# Side-chain substitutions in an antibody Fv against a glutaredoxin family protein

Target, a glutaredoxin family protein from Vagococcus lutrae: MKIKLYTTDSICPKCKLTKRKLNDMQLNYLEIIATDEDKKLLKEKGFLEFPVIVLNDNWEESWSGYRVDKLNELKE

Starting Fv, heavy and light variable domains: VH: EVKLVESGGDLVKPGGSLKLSCAASGFELKNYYMSWVRQTPDKRLEWVATIKRQSGKTYYPDSVKGRFTISRDNAKNTLYLQMSSLKSEDTAMYYCARQPIIARYTIRYWGQGTTVTVSS VL: DIELTQSPSSLTVTAGEKVTMSCKSSQSLYNSDKGINLLTWYQQKPGQPPKLLIYWASTRASGVPDRFTGSGSGRDFTLTISSVQAEDLAVYYCQNSLSSSLTFGAGTKLELK

Co-folded model of the target and the binder:
Amino acid sequence: MKIKLYTTDSICPKCKLTKRKLNDMQLNYLEIIATDEDKKLLKEKGFLEFPVIVLNDNWEESWSGYRVDKLNELKE
Amino acid sequence: EVKLVESGGDLVKPGGSLKLSCAASGFELKNYYMSWVRQTPDKRLEWVATIKRQSGKTYYPDSVKGRFTISRDNAKNTLYLQMSSLKSEDTAMYYCARQPIIARYTIRYWGQGTTVTVSS
Amino acid sequence: DIELTQSPSSLTVTAGEKVTMSCKSSQSLYNSDKGINLLTWYQQKPGQPPKLLIYWASTRASGVPDRFTGSGSGRDFTLTISSVQAEDLAVYYCQNSLSSSLTFGAGTKLELK
């Protein structure tokens, strides 16, 4: 399973919480500090806040913000 | 585009064996729980097998346990259902199914199905 | 095992009417750790495989119109179609998503006059 985590280089408490939760669950992820082009893509996909999580490169299984309910589903 | 294409359905006699295949495209099988679900002639839906993504652990209802084996070939991106000791009640349309990550134990994608008929 | 009882077995309605159908579970489908009810709804149109409508009792799957609403908790669940359209002719199934042992209701057939 591939986990992509889009973050920002600004202060982002929800990004820190999400990373802490993923680390506590011992899940590997790829952090992408969003470029201007990434931010444009994320807005086009309807995401208005960071972080943005995408599973298996599948935008149907993606969300923004700190979502403990969704993070808990990632462990097998 | 996610696609699931089942094949291998046939007419078989009771006690016979059959192996179904499901060719997957647009995703890697190893990243998802995969299932087989059948629809009997009376239109009832019955789950018959699941294989987990990471552990590869398999699960079956009592009605098929010991007779059916779900497996996958990740290199070919193909899911299988080996059926043995077939009975008339195994007559059904067999669907290949992919579970989502977020709403586990649901079926997000279904194939078009392959028909198995068990008759004398 | 968990049994799901759907009622009615069939409905005949006029387009534009509100439709409600029931799914009752022999056991609670509430998961207290997740705070959600693990009940799923599918739509199956003639000649097609089932299509995911609703998961976690009330969450619409991607691409499902707003007229479909899932509700209920514990053992008692409802699927509501606020204004039935011609394309909603189908059989609707509920499914237990509580564990790896998936079980389905017998279905409710929706027909239009």

Numbering runs sequentially along each chain, with no antibody scheme applied. Fv residues are marked heavy or light, and all others belong to the target.

The site combines hydrophobic residues (M1, L55, W63 and L74) with acidic ones (E60, E61, E73 and E76). In CDR-H3, heavy I101 and I102 lie against the strand residue L55, while heavy R108 pairs with E60 in a loop. CDR-H1 meets M1 and N56, CDR-H2 gathers around E76, and light K34 and W56 face E73 on a helix.

Each mutant is built on the working design, the best so far, and compared with it. All structures and binding effects are computed estimates that await experimental confirmation.

## Mutant 1

When heavy Q54I + heavy I102T + heavy R108Y is introduced, predicted binding is greatly weakened. Originally, heavy Q54 bonds to E76 through its backbone, heavy I102 contacts L55, W63 and K70, and heavy R108 forms a salt bridge with E60. The mutant cannot be placed reliably on the target, and no single substitution can be blamed.

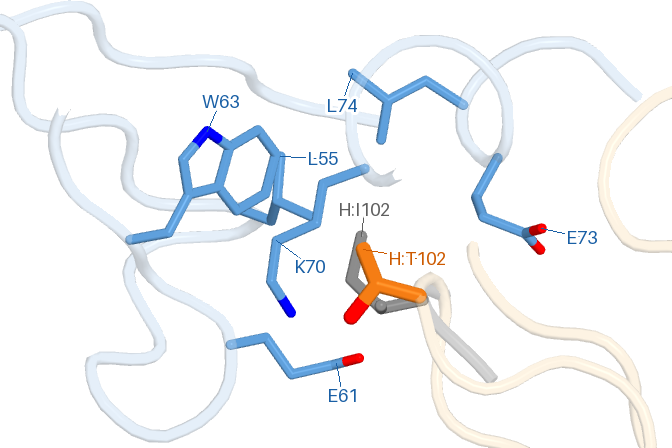
Heavy I102T near target L55, W63 and K70, with the old side chain gray, the new one orange and target residues blue. Throughout, dashed lines are the polar contacts of just the one model drawn; the description keeps to bonds found in a majority of the models.

## Mutant 2

The Fv with heavy S55D + heavy I101L + heavy I102V is a much weaker predicted binder, with no dependable bound structure. Heavy S55 had hydrogen-bonded to E76, which aspartate might repel, and both isoleucines had rested against L55. These possible causes cannot be separated here.

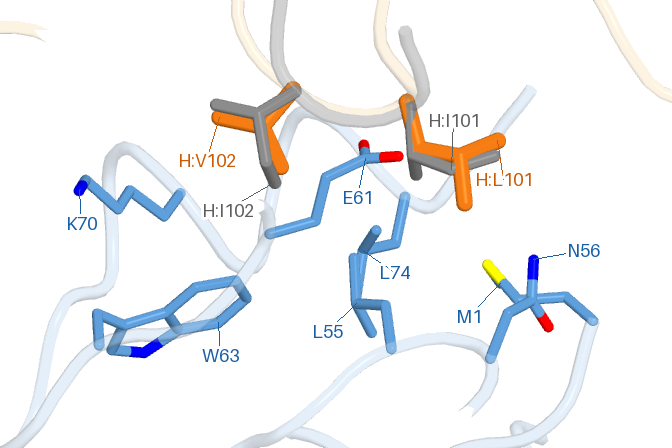
Heavy I101L + heavy I102V near target M1, L55 and W63.

## Mutant 3

With heavy Q54K, predicted binding gets worse. The backbone hydrogen bond to E76 survives, but the lysine forms no salt bridge. The backbones of heavy A103 and R104 even gain bonds to E73, so the contacts leave the decline unexplained.

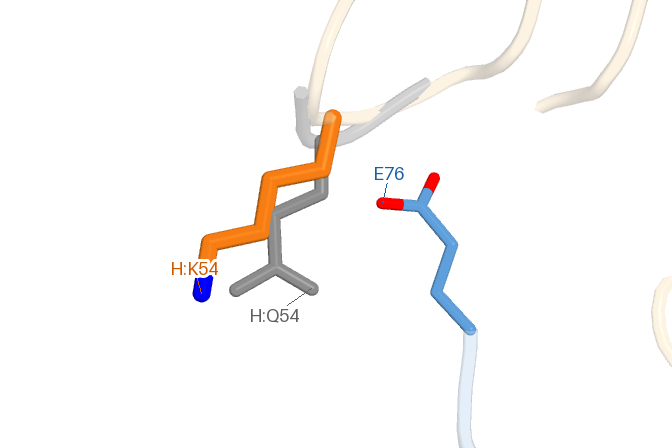
Heavy Q54K beside target E76.

## Mutant 4

Introducing heavy I101L alone sharply weakens predicted binding. The isoleucine fits against M1, L55 and E61, whereas the leucine mutant has no trustworthy placement. Leucine is equally hydrophobic but branches farther from the backbone, so shape probably matters in this version of the loop.

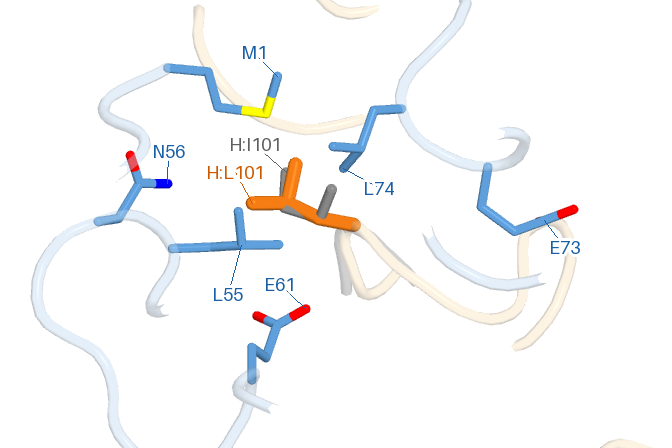
Heavy I101L near target M1, L55 and E61.

## Mutant 5

Heavy R108Y gives a predicted binder comparable to the working design. A hydrogen bond to E60 replaces the salt bridge, and the backbones of heavy A103 and R104 gain bonds to E73. A neutral partner for E60 appears adequate in this background, but arginine is retained.

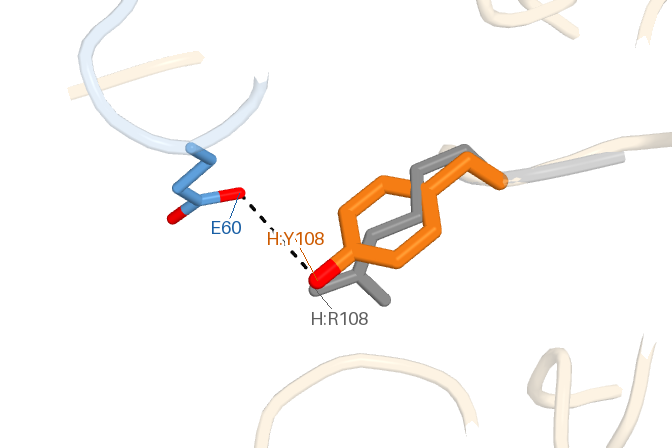
Heavy R108Y beside target E60.

## Mutant 6

For heavy Y32D, computed binding declines. The tyrosine had leaned against N56 and hydrogen-bonded to it. Aspartate does neither and brings negative charge close to E61, a likely source of repulsion. Despite gains elsewhere, heavy N31 and R53 also lose contacts with M1.

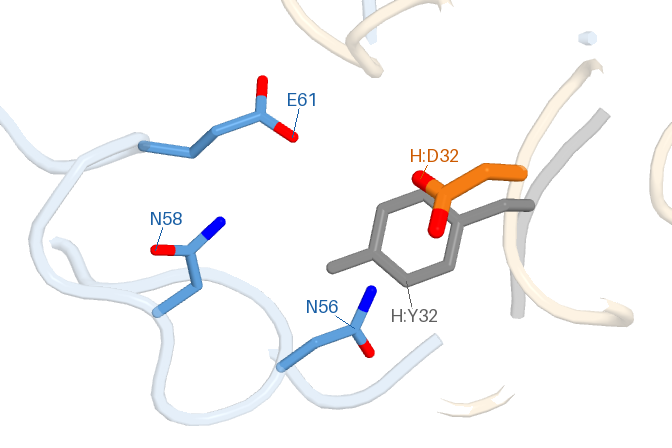
Heavy Y32D near target N56, N58 and E61.

## Mutant 7

When heavy P100A + heavy I101L + light T59N is introduced, predicted binding is weakened. Heavy position 100 only grazes E61, and light position 59 makes no lasting contact, before or after. Leucine now reproduces the isoleucine's contacts, and heavy R98 gains a salt bridge to E61. Removing the neighboring proline may help the loop accommodate leucine, though this is not tested separately.

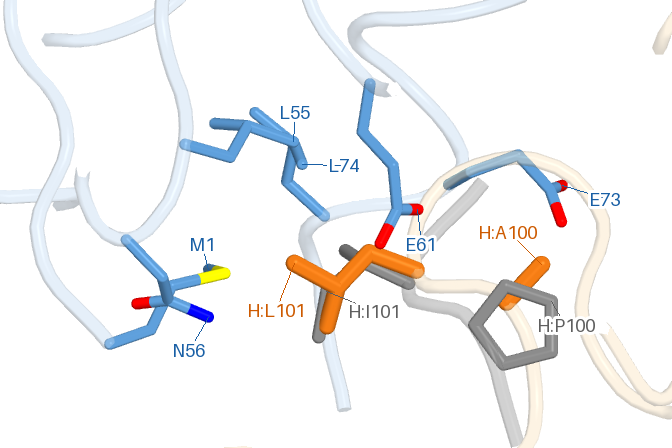
Heavy I101L + heavy P100A near target M1, L55 and E61.

## Mutant 8

The Fv with light W56R is a stronger predicted binder. Tryptophan in CDR-L2 merely rests against E73, whereas arginine forms a salt bridge with it, and the heavy A103 backbone also bonds to E73. A positive charge plausibly suits this carboxylate better than an aromatic ring does. This mutant becomes the working design.

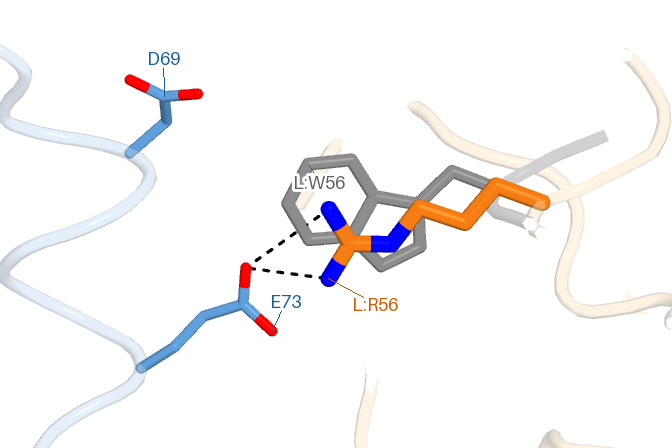
Light W56R near target D69 and E73.

## Mutant 9

With heavy Q54S + heavy P100M + light S100V, predicted binding gets better. Serine keeps the backbone bond to E76, methionine lies against E61 where proline only brushed it, and light position 100 still has no consistent target contact. Heavy I102 takes over side-chain contact with E61 from heavy I101, but leaves L55 and W63. Credit cannot be divided among the substitutions, and all three are carried forward.

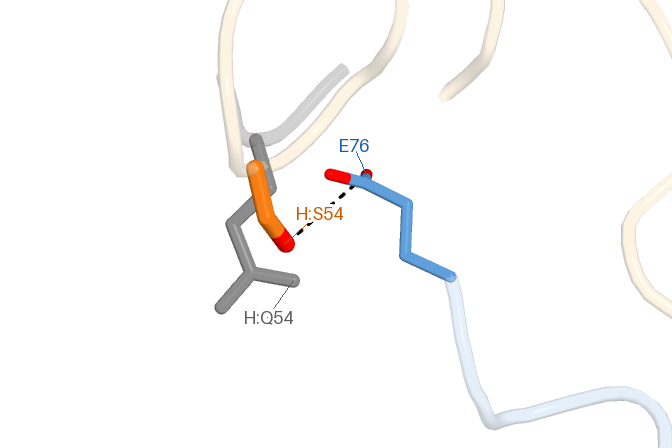
Heavy Q54S beside target E76.

## Mutant 10

Introducing heavy I102T greatly weakens predicted binding. Threonine preserves the backbone bond to E61, trades the isoleucine's close packing there for another hydrogen bond, and touches W63. A small polar side chain is probably a poor match for the hydrophobic surface of L55 and W63, whatever bond it adds.

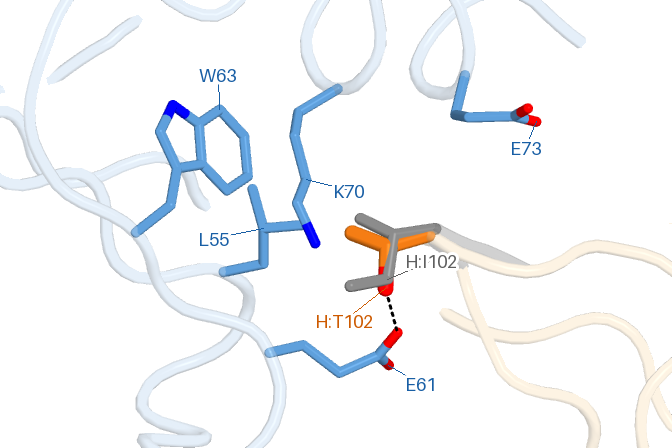
Heavy I102T near target L55, E61 and W63.

## Mutant 11

Heavy R108Y, made in the current working design, gives a weaker predicted binder. Tyrosine lies against E60 and hydrogen-bonds to it, but the salt bridge is gone. The same exchange is neutral in mutant 5, so the value of this charge seems to depend on the surrounding interface.

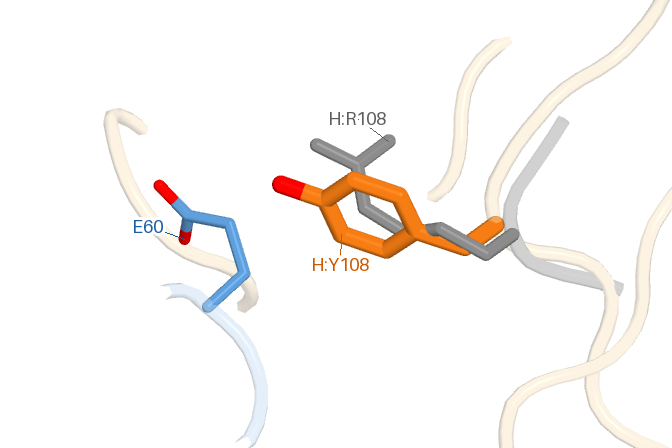
Heavy R108Y beside target E60.

## Mutant 12

For heavy N31W, computed binding stays about where it was. Asparagine hydrogen-bonds to M1 and N56, whereas tryptophan gives up those bonds and spreads across M1, K2 and N56. With contacts also shifting elsewhere, added surface may roughly offset the lost bonds. Asparagine is retained.

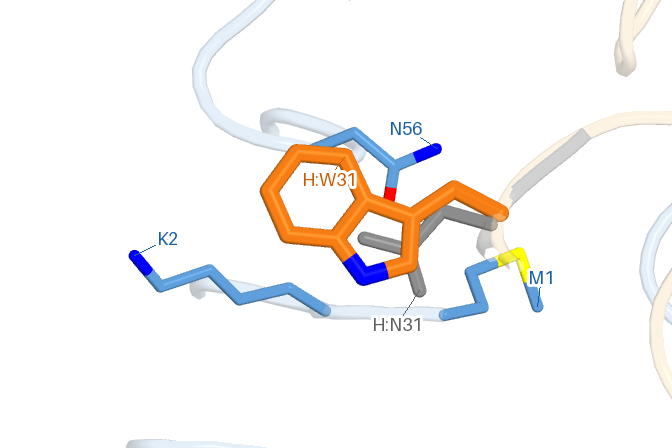
Heavy N31W near target M1, K2 and N56.

## Mutant 13

When heavy Y32V + heavy M100Y + heavy R104K is introduced, predicted binding falls steeply. Valine scarcely reaches N56, while the new tyrosine contacts E61 as methionine did. Heavy R104 had bonded to the backbones of E73 and K75, and lysine keeps only the K75 bond, though it still touches E73. The losses at N56 and E73 may both contribute.

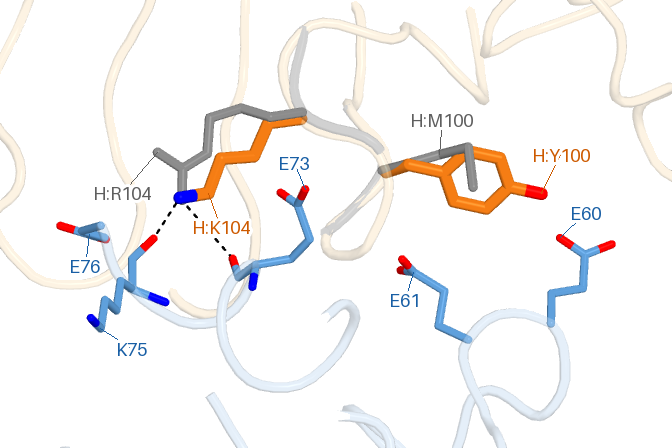
Heavy R104K + heavy M100Y near target E61, E73 and K75.

## Mutant 14

The Fv with heavy K52N + heavy I102Y + light S62G is a far weaker predicted binder. Beforehand, heavy K52 rests against E76, heavy I102 contacts E61, and light S62 skims E60. No reliable complex emerges afterward, so crowding by the bulky tyrosine is only a conjecture.

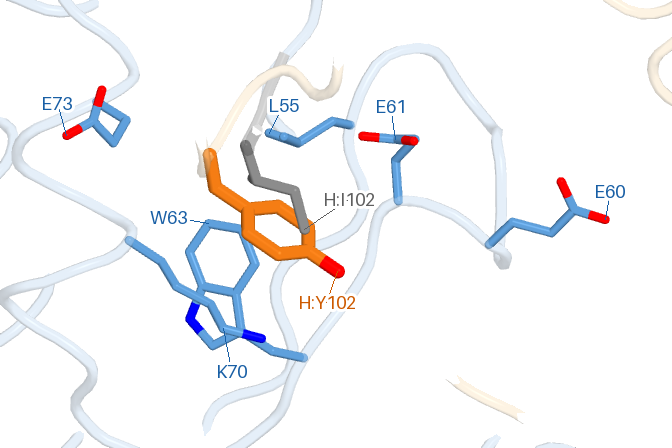
Heavy I102Y near target L55, E61 and W63.

## Mutant 15

With heavy K52N alone, predicted binding gets worse. Asparagine still touches E76, but heavy S55 loses its backbone bond there, while heavy E28 gains a salt bridge to K2. The longer, positive lysine may better complement E76. The decline is milder than in mutant 14, implicating that mutant's other substitutions too.

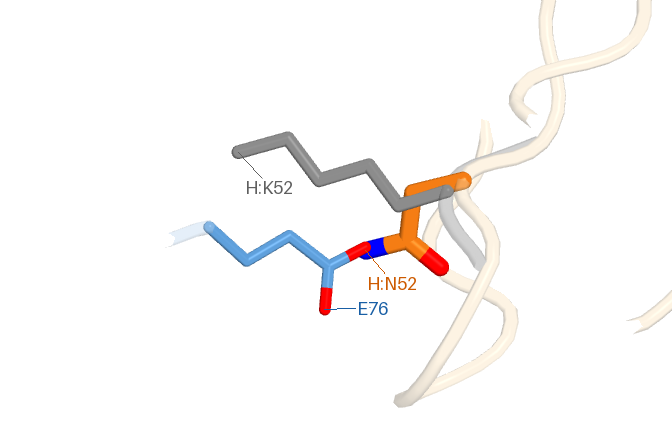
Heavy K52N beside target E76.

## Mutant 16

Introducing heavy N31M + heavy Y32E + heavy R108N greatly weakens predicted binding. Methionine touches M1, K2 and N56 without the asparagine's hydrogen bonds, and glutamate bonds to N56 without the tyrosine's packing. At heavy position 108, the E60 salt bridge gives way to a hydrogen bond with E61, and CDR-H2 contacts with E76 rearrange. Making the Fv more negative probably hurts at this acidic site, although no substitution is isolated.

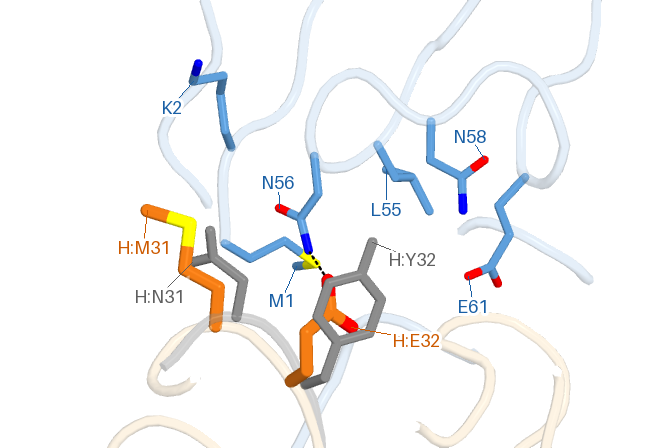
Heavy N31M + heavy Y32E near target M1, N56 and E61.

## Mutant 17

Heavy I102L gives a stronger predicted binder. Leucine keeps the isoleucine's contacts with E61 and also reaches L55, W63 and K70, regaining a surface this position touched in the starting Fv. Its more distant branch point apparently suits the remodeled loop. This mutant becomes the working design.

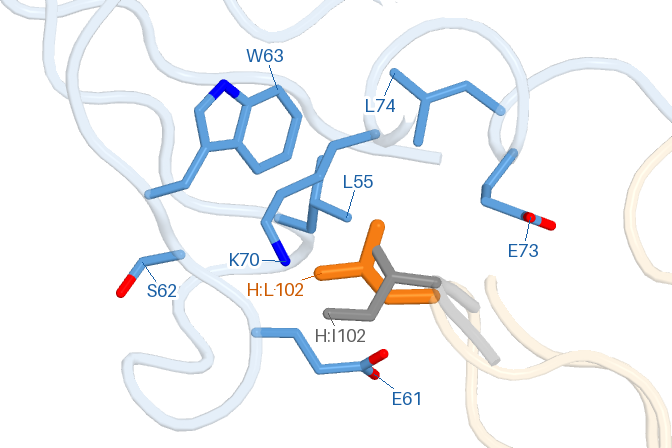
Heavy I102L near target L55, E61, W63 and K70.

## The resulting design

Mutant 17 is the best overall. It carries heavy Q54S + heavy P100M + heavy I102L + light W56R + light S100V, has a confidently modeled interface, and is predicted to bind far better than the starting Fv.

Final sequence: VH: EVKLVESGGDLVKPGGSLKLSCAASGFELKNYYMSWVRQTPDKRLEWVATIKRSSGKTYYPDSVKGRFTISRDNAKNTLYLQMSSLKSEDTAMYYCARQMILARYTIRYWGQGTTVTVSS VL: DIELTQSPSSLTVTAGEKVTMSCKSSQSLYNSDKGINLLTWYQQKPGQPPKLLIYRASTRASGVPDRFTGSGSGRDFTLTISSVQAEDLAVYYCQNSLSVSLTFGAGTKLELK

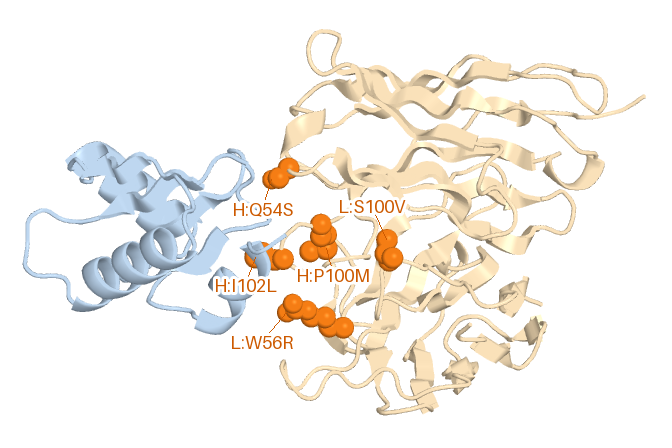
The final complex, with the target pale blue, the Fv pale orange and side chains that differ from the start as orange spheres.

## What the target wants from a binder

The predictions favor closely fitted aliphatic side chains at the center of the site. Isoleucine at heavy 101 covers M1 and L55, and leucine at heavy 102 covers L55, W63 and K70, while both bond to E61 through their backbones. Shape matters, since the same isoleucine-to-leucine exchange hurts at the first position and helps at the second.

Around this center, they favor positive side chains: heavy R108 at E60, heavy K52 at E76, and light K34 at E73, with heavy R104 bonding to the nearby target backbone. Arginine is also preferred at light 56, although its salt bridge to E73 is not seen in the final model. Tyrosine suits heavy 32 beside N56, and heavy 31 tolerates either asparagine or tryptophan. Methionine at heavy 100 and serine at heavy 54 are supported only as part of a combination.

The predictions argue against acidic residues at heavy 32, threonine at heavy 102, and asparagine at heavy 52. Positive charge is not favored everywhere, however: lysine at heavy 54, where the backbone makes the contact with E76, lowers predicted binding.